Biochemist: What is the target?

Structural biologist: A bacterial protein annotated as containing an (S)-ureidoglycine aminohydrolase cupin domain. The binder is a nanobody.

Biochemist: Here are the sequences, each numbered sequentially, without an antibody numbering scheme.

Target: METILFKKQGEAHFTKEFDGKTTSDRIILPEPDGCRVKVTMFRPKVGFHALDIAYTCDETVHMVSGEIRIHLPDGTDVDLERGDTYLAPAGAVYGLTALANSEVFCVFSQAGDGPLPDDT

Starting nanobody: EVQLVESGGGLVQAGGSLRLSCAASGRTDDIATLGWFRQAPGKERTFVARIIVGGGYTYYADSVKGRFTISRDNAKNTVYLQMNSLKPEDTAIYYCAAKAMNNIGDEYDYWGQGTQVTVSS

Where is the site?

Structural biologist: The target's strands contribute Phe18, Phe42, Phe48, His49 and Ala50. Its loops supply Leu51 through Thr56, plus Pro73, Asp74, Gly91, Val93 and Pro117. Every structure and binding effect here is computed, with nothing measured.

Biochemist: How does the nanobody mutation Ile104Tyr, in CDR3, alter recognition?

Structural biologist: Predicted recognition worsens greatly against the starting design. Ile104 nestles among the target's Phe18, Phe42, Phe48 and Ile53, whereas the tyrosine variant cannot be placed reliably. A large ring with a polar hydroxyl probably suits that greasy pocket badly.

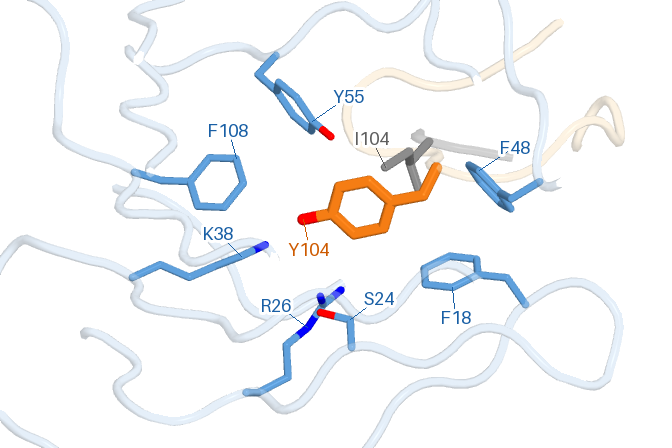
Ile104Tyr with target Phe18, Phe48 and Tyr55, showing the old side chain in gray, the new in orange and target residues in blue. In every panel, a dashed line is a polar contact in that particular model; some don't hold up in repeat predictions, and the text doesn't count them.

Biochemist: Is Thr33Tyr, in CDR1, a poorer binder than the running best?

Structural biologist: Yes, far poorer in the predictions. Thr33 lies against the target's Asp52 and hydrogen-bonds to it. With tyrosine, no dependable complex emerges, perhaps because the ring needs too much room and carries its hydroxyl too far out.

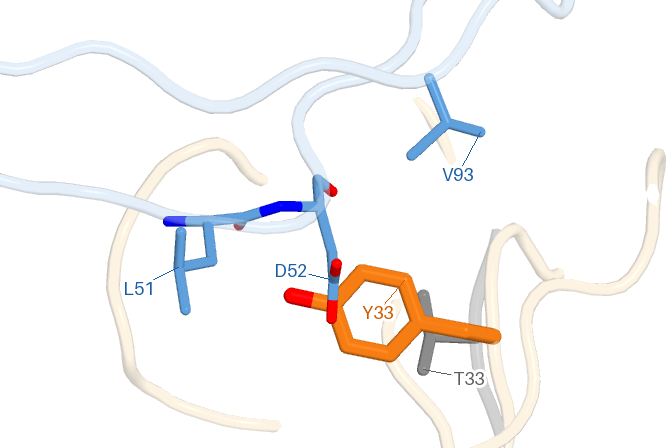
Thr33Tyr laid onto the earlier design's pose, with target Leu51, Asp52 and Val93.

Biochemist: True or false: Gly105Thr, in CDR3, changes binding very little.

Structural biologist: False; predicted binding improves. Glycine only grazes the target's Ala50 and Leu51, while threonine rests against its Phe18. The binder's Tyr59 also gains contact with target Pro73. Threonine may help by covering more nonpolar surface and restraining the loop. This design becomes the running best.

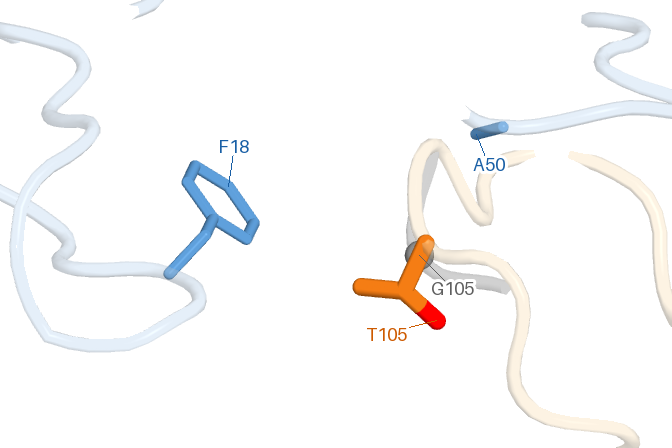
Gly105Thr with target Phe18 and Ala50.

Biochemist: Should Asn102Pro, in CDR3, be considered a gain-of-binding variant?

Structural biologist: No, it is predicted to lose binding heavily. Asn102 makes a backbone-to-backbone hydrogen bond with target Ala54, leans on Tyr55 and Thr56, and hydrogen-bonds to Thr56's backbone and side chain. The proline variant has no trustworthy placement. Proline lacks both a backbone NH and a polar side chain, so it probably cannot sustain that network.

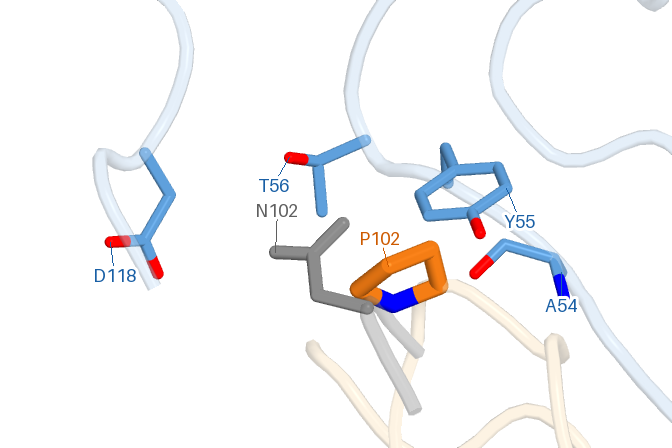
Asn102Pro laid onto the earlier design's pose, with target Ala54, Tyr55 and Thr56.

Biochemist: Does Ile52Trp, in CDR2, strengthen the nanobody's hold?

Structural biologist: No, modelled binding gets much weaker. The binder's Ile52 meets the target's Val93, a compact hydrophobic pairing. Tryptophan leaves the binding arrangement uncertain, and its broad, rigid ring may simply be the wrong shape.

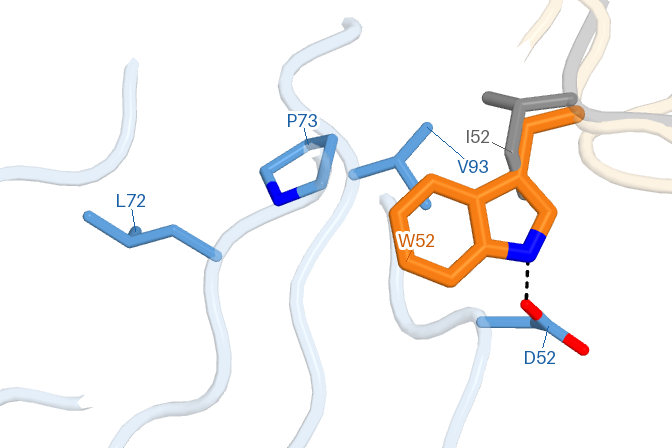
Ile52Trp with target Asp52, Leu72, Pro73 and Val93.

Biochemist: What does Thr33Ser do to recognition?

Structural biologist: Predicted recognition improves. Serine keeps threonine's hydrogen bond and close contact with target Asp52, so the contacts don't explain the gain. Shedding a methyl group might ease the fit. The running best now carries Thr33Ser and Gly105Thr.

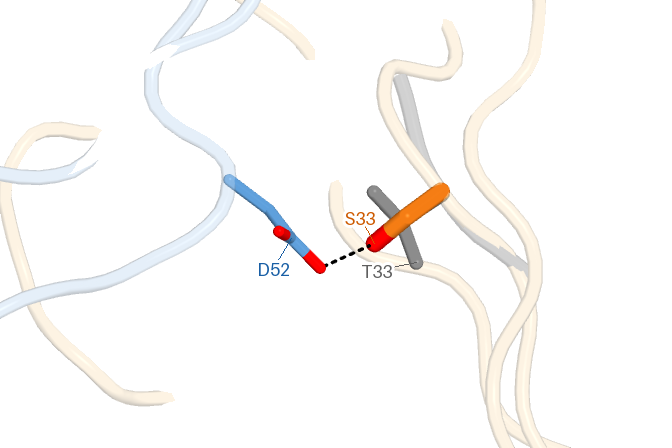
Thr33Ser with target Asp52.

Biochemist: Does Asn102Ile make a poorer binder than the running best?

Structural biologist: Yes, a much poorer one by prediction. Isoleucine retains the backbone bond to target Ala54 and contact with Tyr55, but loses Thr56 and Pro117. The binder's Asp30 also leaves target Thr56, and Met101 leaves Tyr55 and Gly91, though Asp106 picks up His49. Together with proline, this suggests that asparagine's side-chain amide anchors the loop.

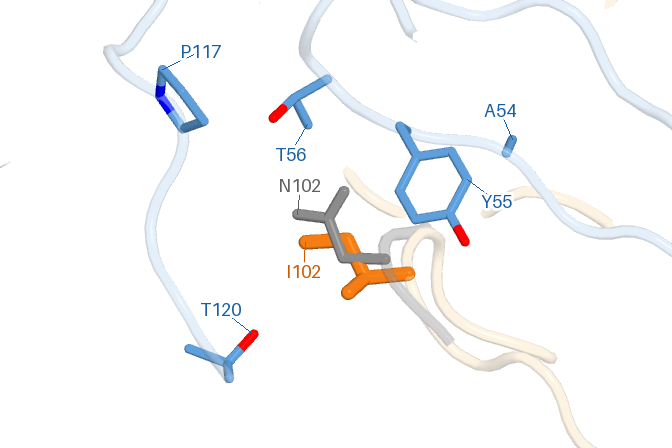
Asn102Ile with target Ala54, Tyr55, Thr56 and Pro117.

Biochemist: True or false: Arg50Tyr, in CDR2, leaves binding much as it is.

Structural biologist: False; predicted binding deteriorates sharply. Arg50 forms a salt bridge with the target's Asp52, and the tyrosine variant yields no convincing complex. A neutral ring cannot offset the carboxylate's charge, which probably matters when that group is enclosed in an interface.

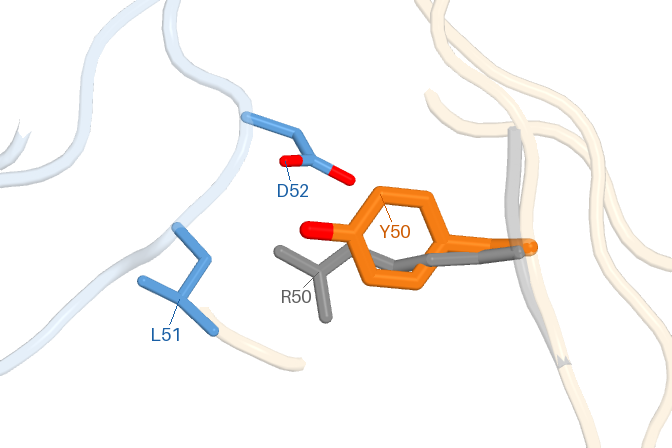
Arg50Tyr laid onto the earlier design's pose, with target Leu51 and Asp52.

Biochemist: Does Ile104Phe count as a gain-of-binding variant?

Structural biologist: No, it loses predicted binding. Phenylalanine keeps the target's Phe42, Phe48 and Ile53 and reaches Tyr55 and Leu96, but gives up Phe18. Both aromatics trail isoleucine, so the pocket seems to prefer a branched aliphatic shape, with tyrosine's hydroxyl perhaps an added burden.

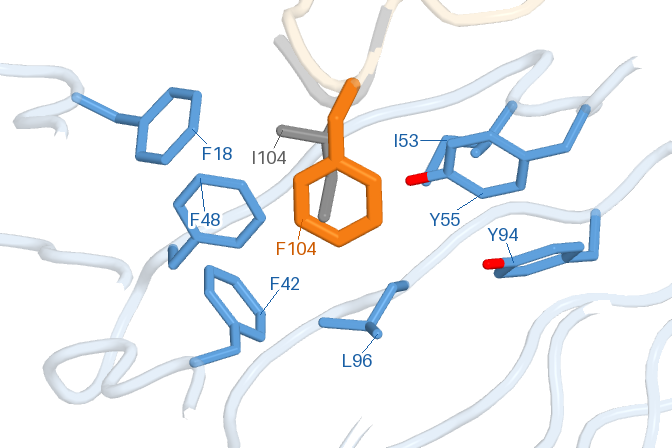
Ile104Phe with target Phe18, Phe42, Phe48, Ile53, Tyr55 and Leu96.

Biochemist: Does Asp30Gln, in CDR1, tighten the grip?

Structural biologist: No, computed binding stays roughly where it is. Either side chain touches target Thr56, suggesting that this contact needs no negative charge. The running best keeps Asp30.

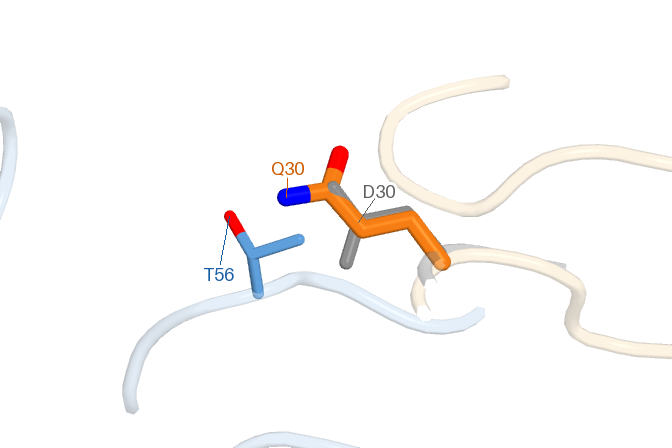
Asp30Gln with target Thr56.

Biochemist: How does Ser33Gly alter recognition?

Structural biologist: Predicted recognition worsens. Glycine loses serine's hydrogen bond to target Asp52 and has no lasting contact of its own. The binder's Ile52 gains target Pro73, but Asp30 slips off Thr56 and Met101 off Gly91. Small size alone seems insufficient: position 33 apparently wants a hydroxyl on a short side chain.

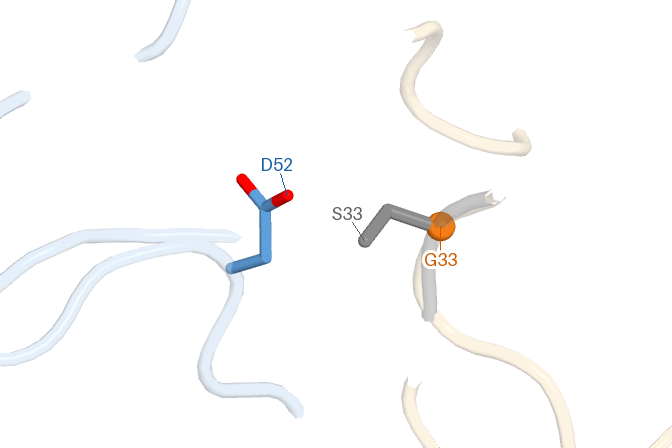
Ser33Gly with target Asp52.

Biochemist: Is Ile52His a poorer binder than the running best?

Structural biologist: Yes, it is expected to be far poorer. Isoleucine here touches the target's Asp52 and Val93. Histidine keeps Val93, reaches Pro73 and hydrogen-bonds to Asp52, yet the binder's Asp30 and Met101 lose target Thr56 and Gly91, respectively. As with tryptophan, a ring may sit awkwardly here, and the new hydrogen bond does not compensate.

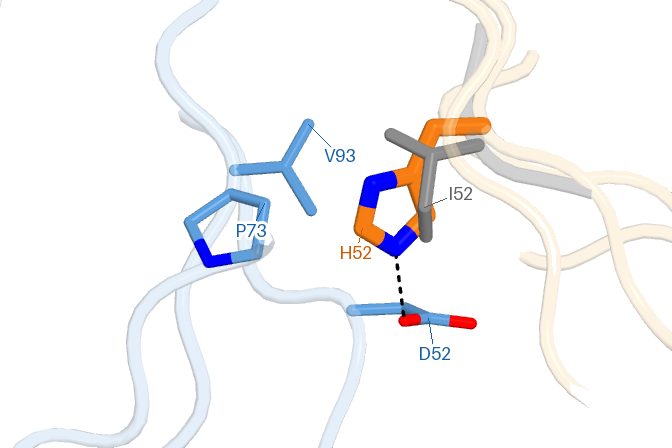
Ile52His with target Asp52, Pro73 and Val93.

Biochemist: True or false: Ala32Trp, in CDR1, makes little difference to binding.

Structural biologist: False; modelled binding deteriorates greatly. Alanine just brushes the target's Asp52, Ala54 and Val93. Tryptophan presses against Ala54, Gly91 and Val93 and hydrogen-bonds to Gly91's backbone. Meanwhile the binder's Met101 loses Gly91 and its Asp30 loses Thr56, so the ring may win its contacts by displacing neighbours.

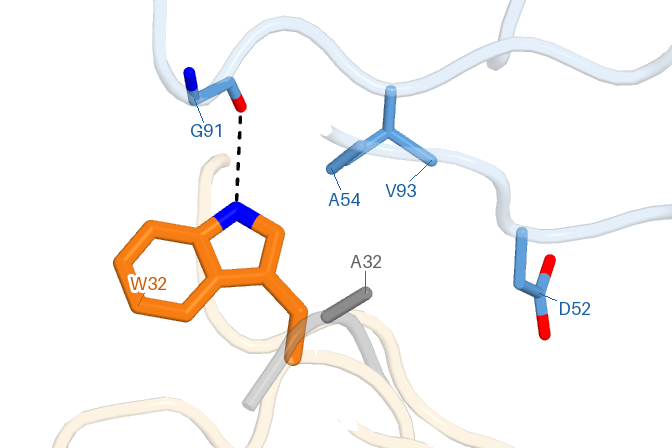
Ala32Trp with target Asp52, Ala54, Gly91 and Val93.

Biochemist: Is Tyr59Asn, beside Tyr57 in CDR2, a gain-of-binding variant?

Structural biologist: No, the prediction is a loss of binding. Tyr59 lies against target Pro73 and hydrogen-bonds to its backbone. Asparagine, presumably too short, holds no persistent contact. The binder's Ile52 picks up Pro73, while Met101 loses target Gly91.

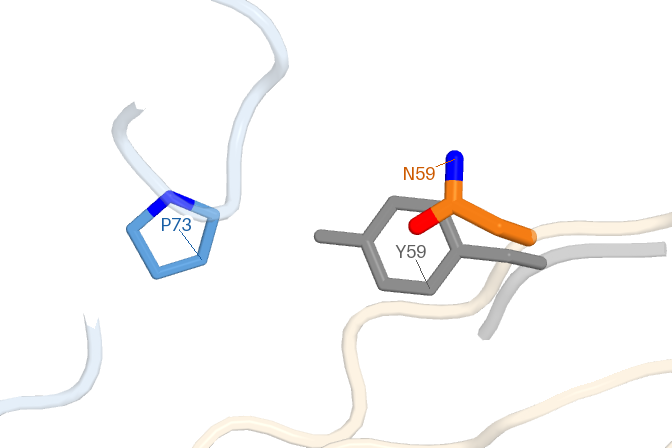
Tyr59Asn with target Pro73.

Biochemist: Does Asp106Leu, in CDR3, strengthen the hold?

Structural biologist: No, predicted binding gets weaker. Asp106 touches target Ala50 and hydrogen-bonds to the backbone of Leu51. Leucine contacts His49, Ala50 and Leu51 but forfeits that bond, and the binder's Asn102 fits less closely against target Thr56. The polar link seems worth more than added hydrophobic contact.

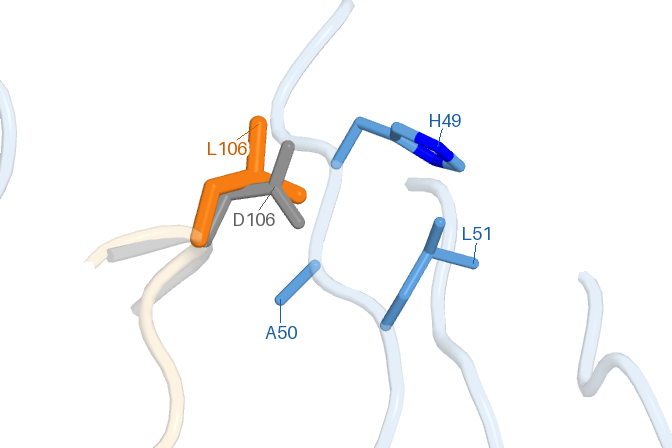
Asp106Leu with target His49, Ala50 and Leu51.

Biochemist: How does Met101Asn, in CDR3, affect recognition?

Structural biologist: Recognition worsens in the model. Methionine stretches across the target's Ala54, Tyr55, Thr56 and Gly91. Asparagine keeps only Ala54 and Thr56, and the binder's Asp30 loses Thr56. A shorter, polar side chain probably covers this surface less well.

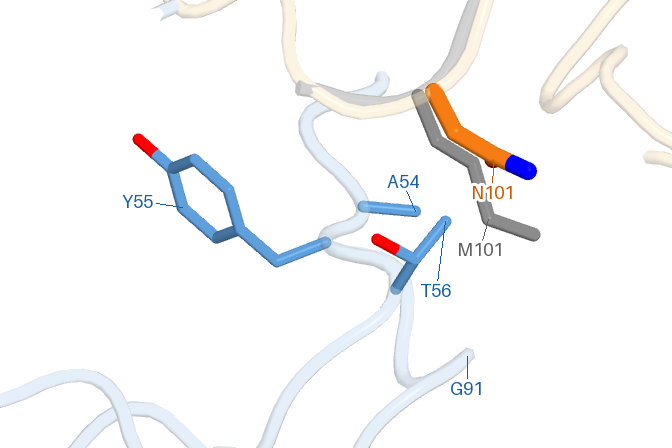
Met101Asn with target Ala54, Tyr55, Thr56 and Gly91.

Biochemist: Which design is best overall?

Structural biologist: The one carrying Gly105Thr and Thr33Ser. Its predicted binding is far better than the starting nanobody's, and its interface is modelled with confidence.

Final nanobody: EVQLVESGGGLVQAGGSLRLSCAASGRTDDIASLGWFRQAPGKERTFVARIIVGGGYTYYADSVKGRFTISRDNAKNTVYLQMNSLKPEDTAIYYCAAKAMNNITDEYDYWGQGTQVTVSS

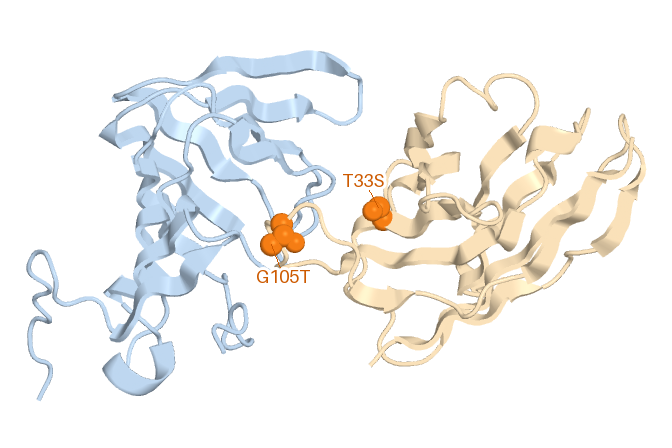
The final complex, with the target pale blue, the binder pale orange and the side chains at Ser33 and Thr105 as orange spheres.

Biochemist: So what does this target want from a binder?

Structural biologist: The predictions favor specific polar partners along its Leu51 to Thr56 loop. Target Asp52 suits the binder's positively charged Arg50 and the small hydroxyl side chain of Ser33. The binder's Asn102 hydrogen-bonds to target Ala54 and Thr56, while its Asp106 and untested Lys99 engage the backbone of target Leu51.

Around these, they favor well-fitted nonpolar contacts: binder Ile104 in the phenylalanine-lined pocket, Thr105 against target Phe18, Ile52 against Val93 and the long Met101 reaching Tyr55 and Gly91. At target Pro73, the binder's Tyr59 supplies both a ring and a hydrogen bond, alongside the untested Tyr57. Binder position 30 accepts either aspartate or glutamine.

They disfavor the rings tried at binder positions 32, 33, 50, 52 and 104, nonpolar replacements for Asn102 or Asp106, and cutting Ser33 down to glycine or Tyr59 or Met101 down to asparagine. Extra contacts at one position are a poor trade when established ones are lost.